# Changing a minibinder against aminodeoxychorismate lyase

The target is aminodeoxychorismate lyase from Candidatus Yanofskybacteria.

Target sequence: MGENFDEKIDAINQDELVIASMLEKEAKTENDMHLIAGIIEKRLELKMPLQIDATVAYGACLRRAVIARFMRDCDVTQINLVQEIQIDSAYNTYTRVGLPAGPISNPGLKAIQAALNPQPSDYLYYLSARDDGRIIYAKTAAEHLANRRKYLGF

Starting binder: MTKEELELELKILKAIKKILDAIEDALIEAHAKLEEKMHKEAREKGDEEDMIKVIRFQHALATAIDKVMDYPYSKVHKAMQKTKKELEKQ

Co-folded model of the target and the binder:
Amino acid sequence: MGENFDEKIDAINQDELVIASMLEKEAKTENDMHLIAGIIEKRLELKMPLQIDATVAYGACLRRAVIARFMRDCDVTQINLVQEIQIDSAYNTYTRVGLPAGPISNPGLKAIQAALNPQPSDYLYYLSARDDGRIIYAKTAAEHLANRRKYLGF
Amino acid sequence: MTKEELELELKILKAIKKILDAIEDALIEAHAKLEEKMHKEAREKGDEEDMIKVIRFQHALATAIDKVMDYPYSKVHKAMQKTKKELEKQ
């Protein structure tokens, strides 16, 4: 009578929990979470940096909390990502290959399920469109550059 | 600044953006052609390690293109936003 989903959730490991915490920040729909989980897994296999802004913002908030000696609400929209991407840390997925040192959010069930069941694809890149936030995927670096200009440009 | 001066400034900024777009289009097109050629050559060799190296190289090149273009695009974007905001006050 065992269900595969229930058994997988009970056996979640630290890496899967970290992945789920990133999916919670990167996507709203369950389908996008499964696809992005597949991209994360592929980048880890290829030893490519994940380059996920949410991990950098989280690391910056942690650094500020340590310096201030008190954690106040850290508004991630006030983080200068251009500057913070340059600052190496255990959460900076631009400067380091691999997962950040720990979870960056409290993931919901959909994100946990997606981290446990990544969807294979040929995609290696994604971005969130500026106008409506939908996720735009790409298979190649050049396609991703074109998507960045088309969907994140002004 | 007068409304007319702000409108001229915005027109100039839009022209600069078109130049940046043309430069980036040329870089993306050249990158895409190189990427296609290198992937084809690696696939024909059938060596998985060579394909992985090609994928990582192409990613690094795309990152470099983004880095070079980010500064001028950011400057133009900020200037355009400032000009549009001032025009709204008119």
């Amino acid at each position: 009578m065992g269900e595969n989903f229930d058994e997988k959730i009970d056996a979640i490991n630290q890496d899967e929990l970290v992945i789920a915490s990133m999916l919670e920040k990167e996507a709203k729909t369950e389908n996008d979470m499964h696809l992005i989980a597949g991209i994360i897994e592929k980048r880890l296999e290829l030893k490519m940096p994940l380059q996920i802004d949410a991990t950098v913002a989280y690391g910056a908030c942690l650094r500020r909390a340590v310096i201030a000696r008190f954690m106040r609400d850290c508004d991630v929209t006030q983080i200068n990502l251009v500057q913070e991407i340059q600052i190496d840390s255990a959460y900076n997925t631009y400067t380091r290959v691999g997962l950040p040192a720990g979870p960056i959010s409290n993931p919901g069930l959909k994100a946990i399920q997606a981290a446990l069941n990544p969807q294979p694809s040929d995609y290696l890149y994604y971005l969130s469109a500026r106008d409506d936030g939908r996720i735009i995927y790409a298979k190649t670096a050049a396609e991703h550059l074109a998507n960045r200009r088309k969907y994140l440009g002004f | 600044m007068t409304k007319e001066e702000l409108e001229l400034e915005l027109k100039i900024l839009k022209a600069i953006k078109k130049i940046l777009d043309a430069i980036e289009d040329a870089l993306i097109e050249a990158h895409a052609k190189l990427e296609e050629k290198m992937h084809k050559e690696a696939r024909e060799k059938g060596d998985e390690e060579d394909m992985i190296k090609v994928i990582r190289f192409q990613h690094a090149l795309a990152t470099a293109i983004d880095k070079v273009m980010d500064y001028p695009y950011s400057k133009v974007h900020k200037a355009m936003q400032k000009t549009k905001k001032e025009l709204e006050k008119q």

All structures and outcomes here are computed predictions, not measurements.

## I to L at position 28, I to A at 65

Binding is evaluated for this pair, which is predicted to hurt it greatly. Both isoleucines rest against target L145, and binder I28 also reaches target A146. The candidate has no reliable pose, perhaps because this hydrophobic patch loses its cover. The starting design remains the current lead.

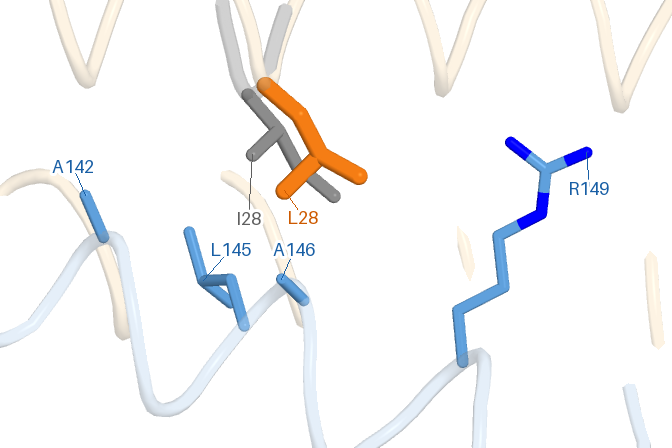
I to L at 28 near target A142, L145, A146 and R149, with the old side chain gray, the new orange and target residues blue. These views use one predicted model apiece and draw its polar contacts as dashes; some don't hold up in repeat predictions, and the text doesn't count them.

## Y to K at position 73

In complex with the target, this variant is predicted to enhance affinity. It gives up tyrosine's packing on target F154 and puts a positive charge near target R149, so the local contacts do not explain the gain. Elsewhere, binder I28 gains contact with R149. This becomes the current lead.

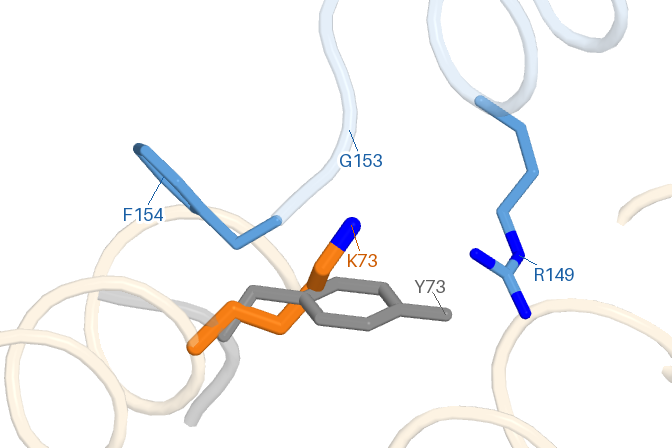
Y to K at 73 near target R149, G153 and F154.

## H to S at position 31, E to D at 35, H to I at 59, H to N at 77

The computed binding call is a large loss, and the binder cannot be placed with confidence. The original residues cover target T140 to A142, M48, Y125 and F154, so several anchors may weaken together.

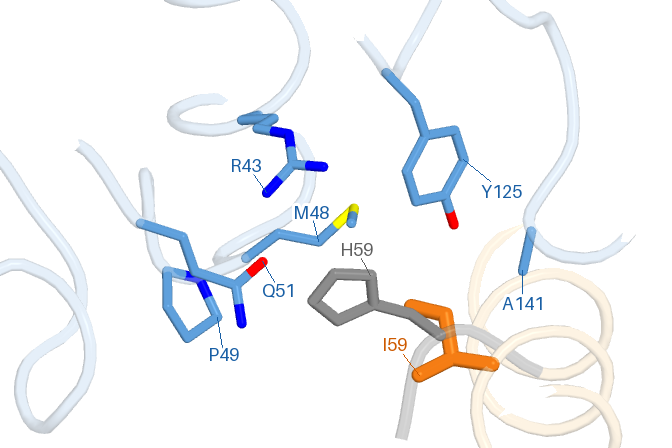
H to I at 59 near target M48, Q51 and Y125.

## I to V at position 28, I to E at 55

These changes are predicted to hurt binding severely, leaving no dependable pose. Valine shortens the side chain facing target L145, while glutamate brings charge to a position grazing the nonpolar target residues L46, M48 and L124. Either could be responsible.

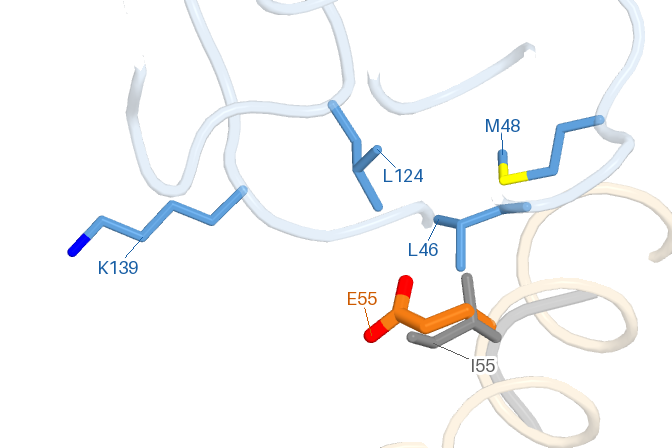
I to E at 55, overlaid on the earlier pose, near target L46, M48, L124 and K139.

## E to T at position 9, I to A at 19, E to K at 36, H to S at 59

In the modelled complex, this combination enhances affinity. Only position 59 contacts the target steadily: serine keeps histidine's hydrogen bond to target Y125 but drops its contacts with M48 and Q51. A smaller polar residue may fit more easily, though its effect is not isolated. All four changes enter the current lead.

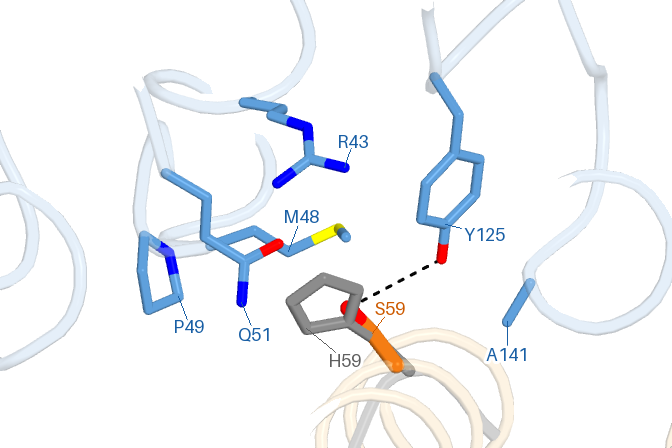
H to S at 59 near target M48, Q51 and Y125.

## I to K at position 55, S to G at 59, A to S at 62, I to K at 65

The predicted call is a large loss of binding, with no trustworthy pose. Glycine removes the hydroxyl that bonds to target Y125, and the other changes put polar or charged groups where nonpolar ones face target M48 and L145. Burying those groups is probably costly.

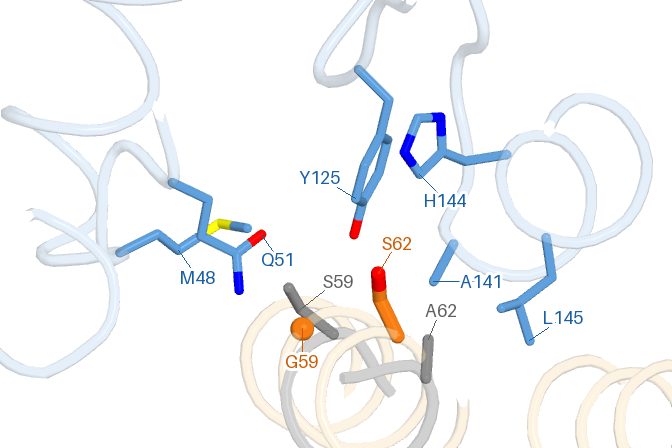
S to G at 59 and A to S at 62, overlaid on the earlier pose, near target Y125, A141 and L145.

## E to S at position 35, V to A at 54, R to Q at 56, K to L at 67

This set is expected to hurt binding. Binder E35 hydrogen-bonds to target T140 and the backbone of A141 and A142, and serine loses those bonds, the likeliest cause. Binder Q56 retains the bond to target L46's backbone, binder L67 meets target I85, and position 54 has no lasting contact.

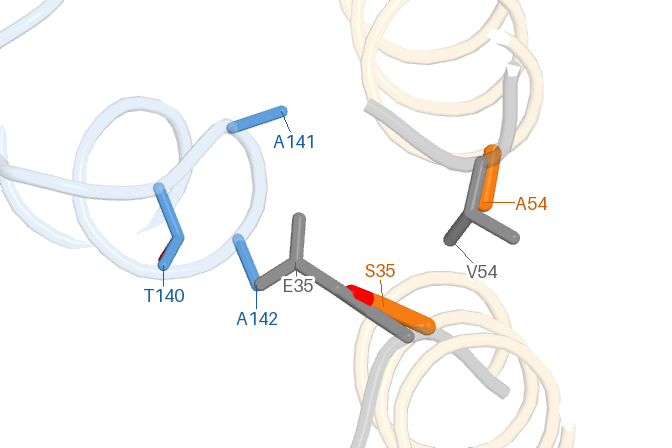
E to S at 35 and V to A at 54, with target T140, A141 and A142.

## E to R at position 24, H to A at 39, R to I at 56, S to F at 59

For the modelled complex, this candidate is affinity-reducing. Position 24 loses its salt bridge to target R149 and brings like charge near R148, while position 56 loses its bond to target L46. Phenylalanine at 59 packs broadly around target M48 and Y125, so added contact does not guarantee a better design.

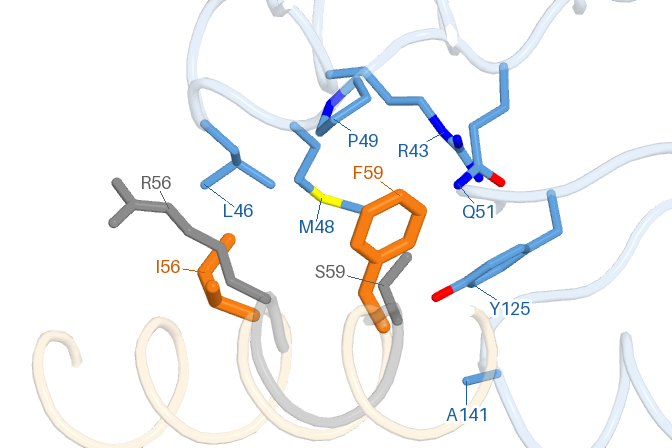
S to F at 59 and R to I at 56 near target L46, M48 and Y125.

## H to Y at position 31

The binding call for tyrosine here is a predicted loss. Both rings lie against target A141, A142 and L145, so the contacts leave the difference unexplained.

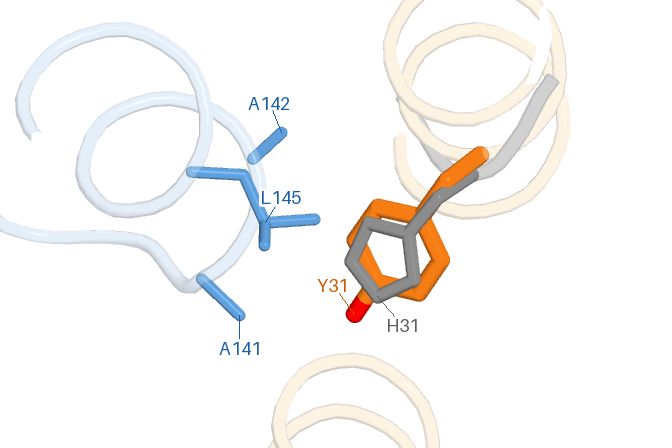
H to Y at 31 near target A141, A142 and L145.

## E to S at position 35

Evaluated alone, this change is predicted to hurt binding. Serine only brushes target A142, losing glutamate's hydrogen bonds to T140, A141 and A142. A target helix begins here, and the exposed backbone NH groups at a helix start suit a carboxylate, which probably explains glutamate's value.

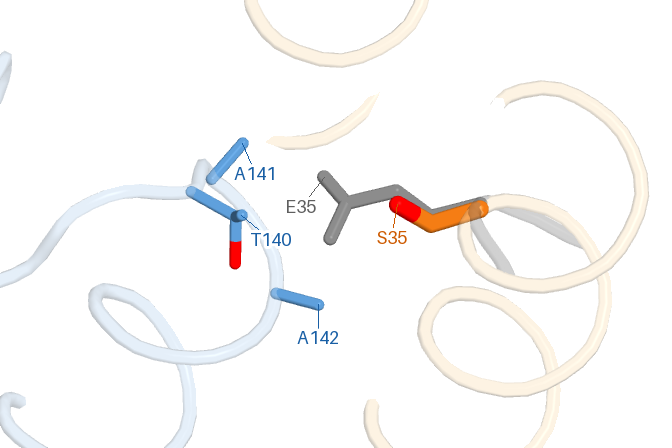
E to S at 35 near target T140, A141 and A142.

## Q to E at position 58

In the computed complex, this variant is roughly affinity-neutral. Both side chains merely skim target A141, so the added charge seems to matter little. The current lead keeps glutamine.

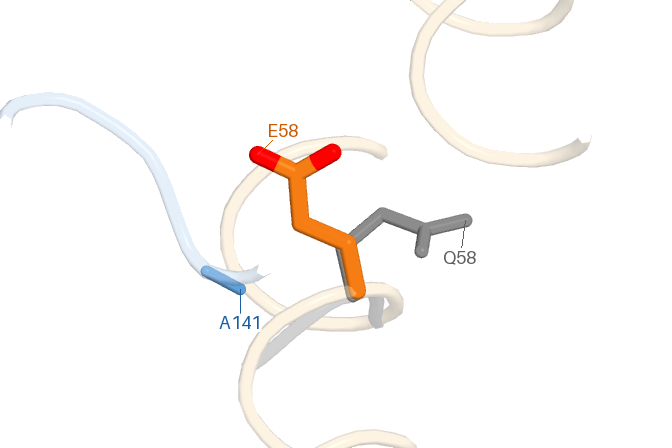
Q to E at 58 near target A141.

## D to E at position 25, E to G at 35, R to L at 56, Y to E at 71

The modelled binding call is a large loss. Binder positions 25 and 21 both lose salt bridges to target R149, and glycine abandons the target's helix start. Leucine trades the bond to target L46 for packing on M48, while position 71 still grazes target V82. The polar losses plausibly add up.

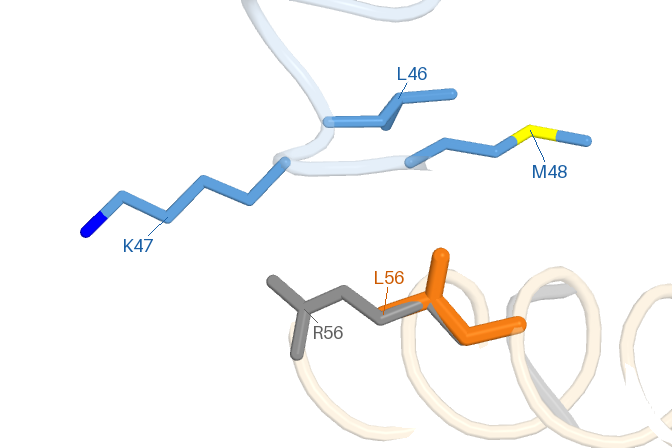
R to L at 56 near target L46, K47 and M48.

## H to L at position 31, K to H at 67

Binding is expected to suffer with this pair. Leucine keeps contact with target A141 and A142 but loses L145, which may outweigh the new hydrogen bond and packing between binder H67 and target Q86.

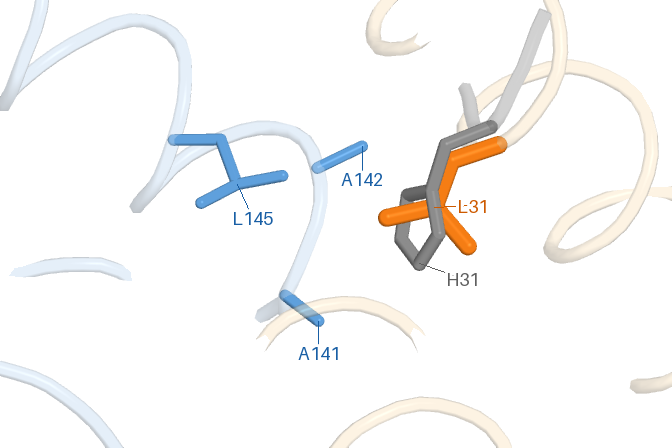
H to L at 31 near target A141, A142 and L145.

## K to R at position 17

With the target bound, arginine is predicted to be about affinity-neutral. Where lysine hardly reaches target F154, arginine lies against it and bonds to its backbone, but repulsion from target R149 may cancel the benefit. Lysine stays.

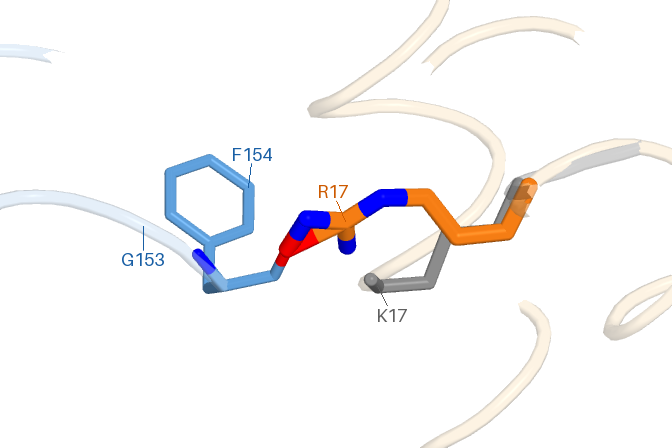
K to R at 17 near target G153 and F154.

## E to I at position 24, D to Y at 25, A to M at 32, E to D at 35

The call is a large predicted loss, without a credible pose. The changes remove acidic partners of target R149, add bulk beside target A142 and shorten the carboxylate's reach at binder position 35. Their effects cannot be separated.

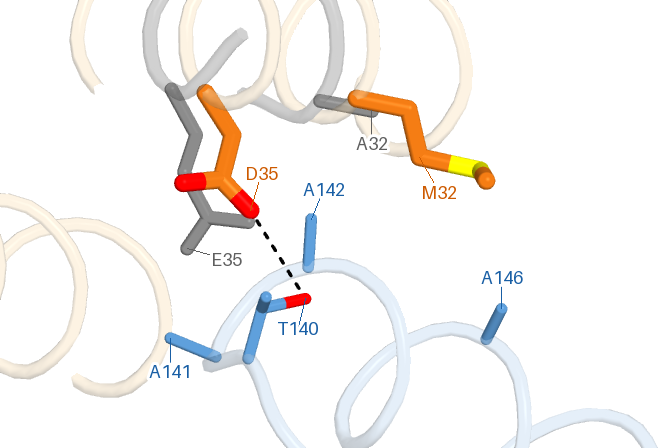
E to D at 35 and A to M at 32 near target T140, A141, A142 and A146.

## Q to A at position 58, D to N at 66

Binding is evaluated for this pair, which is predicted to help. Asparagine stays against target R148, replacing a salt bridge with a hydrogen bond, and alanine, like glutamine, only skims target A141. Alanine may steady the binder helix, or a neutral amide may be cheaper to bury. Both changes join the current lead.

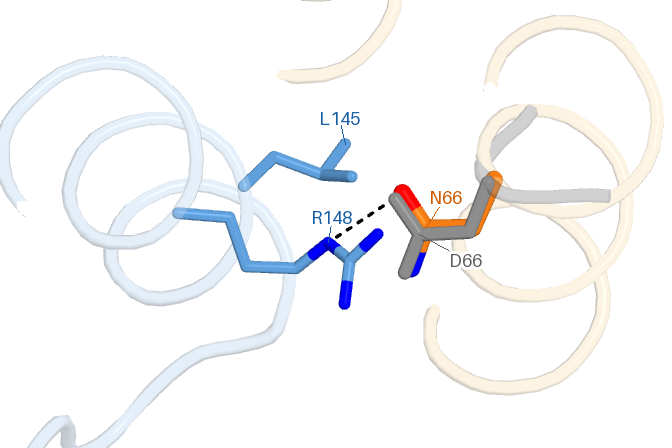
D to N at 66 near target L145 and R148.

## A to R at position 62

For the binder with its target, arginine here is predicted to reduce affinity sharply. Alanine sits against target L145, probably with no room for a long, charged side chain, and no convincing pose emerges.

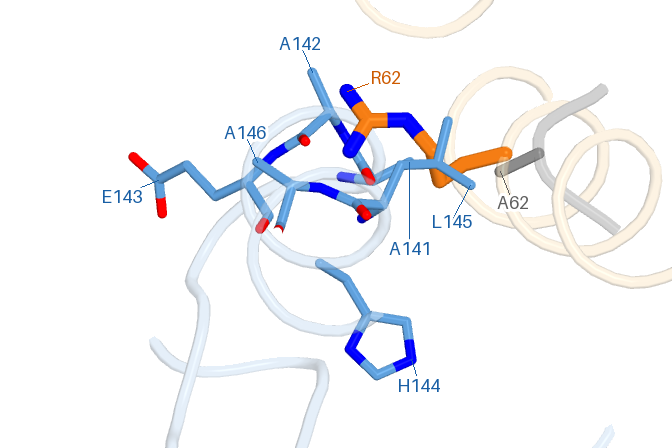
A to R at 62, overlaid on the earlier pose, near target A141 through A146.

## S to I at position 59

The computed binding call for isoleucine is a large loss. Serine touches target M48, Y125 and A141 lightly in the current lead. Isoleucine presses against M48 and Y125, while binder H31 loses contact with target A142, suggesting that the branched side chain disturbs the fit nearby.

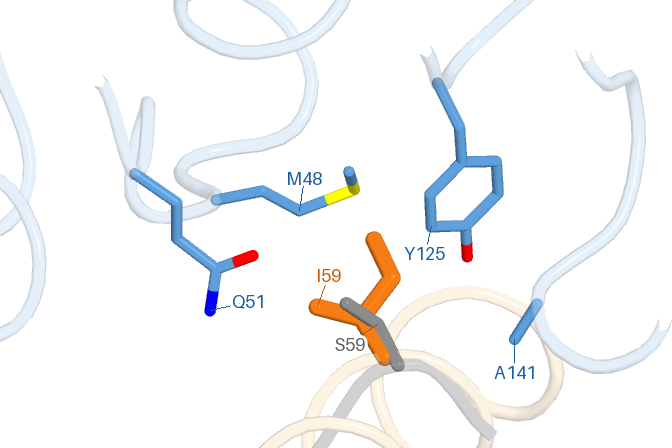
S to I at 59 near target M48, Q51, Y125 and A141.

## The resulting design and what the target wants

The best design is the lead formed by Q to A at position 58 and D to N at 66, which also carries the earlier T9, A19, K36, S59 and K73. It is predicted to bind far better than the start, with a confidently modelled interface.

Final binder: MTKEELELTLKILKAIKKALDAIEDALIEAHAKLEKKMHKEAREKGDEEDMIKVIRFASALATAINKVMDYPKSKVHKAMQKTKKELEKQ

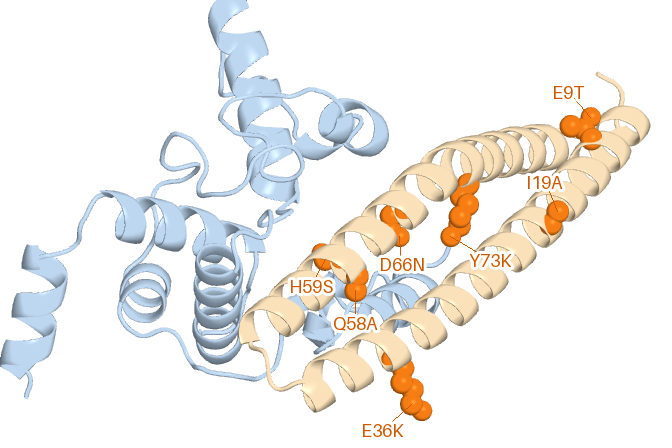
The final complex, with the target pale blue, the binder pale orange and changed side chains as orange spheres.

On the binder's first helix, the predictions favor acidic residues at 21, 24 and 25 around target R149, isoleucine at 28 and histidine at 31 against target L145, and glutamate at 35 to reach the backbone of target A141 and A142.

On the second helix, they favor a small A62 and a nonpolar I65 against target L145, with binder I52, I55 and R56 meeting target L46 and M48. Small, polar serine suits position 59. Binder N66 and D70 supply polar partners for target R148, and binder K73 and H77 meet target F154.

The predictions disfavor tyrosine at 31, serine at 35, isoleucine at 59 and arginine at 62, each tested alone. Combined changes also argue, less directly, against placing charge at 55 or 65 and against removing the acids around target R149.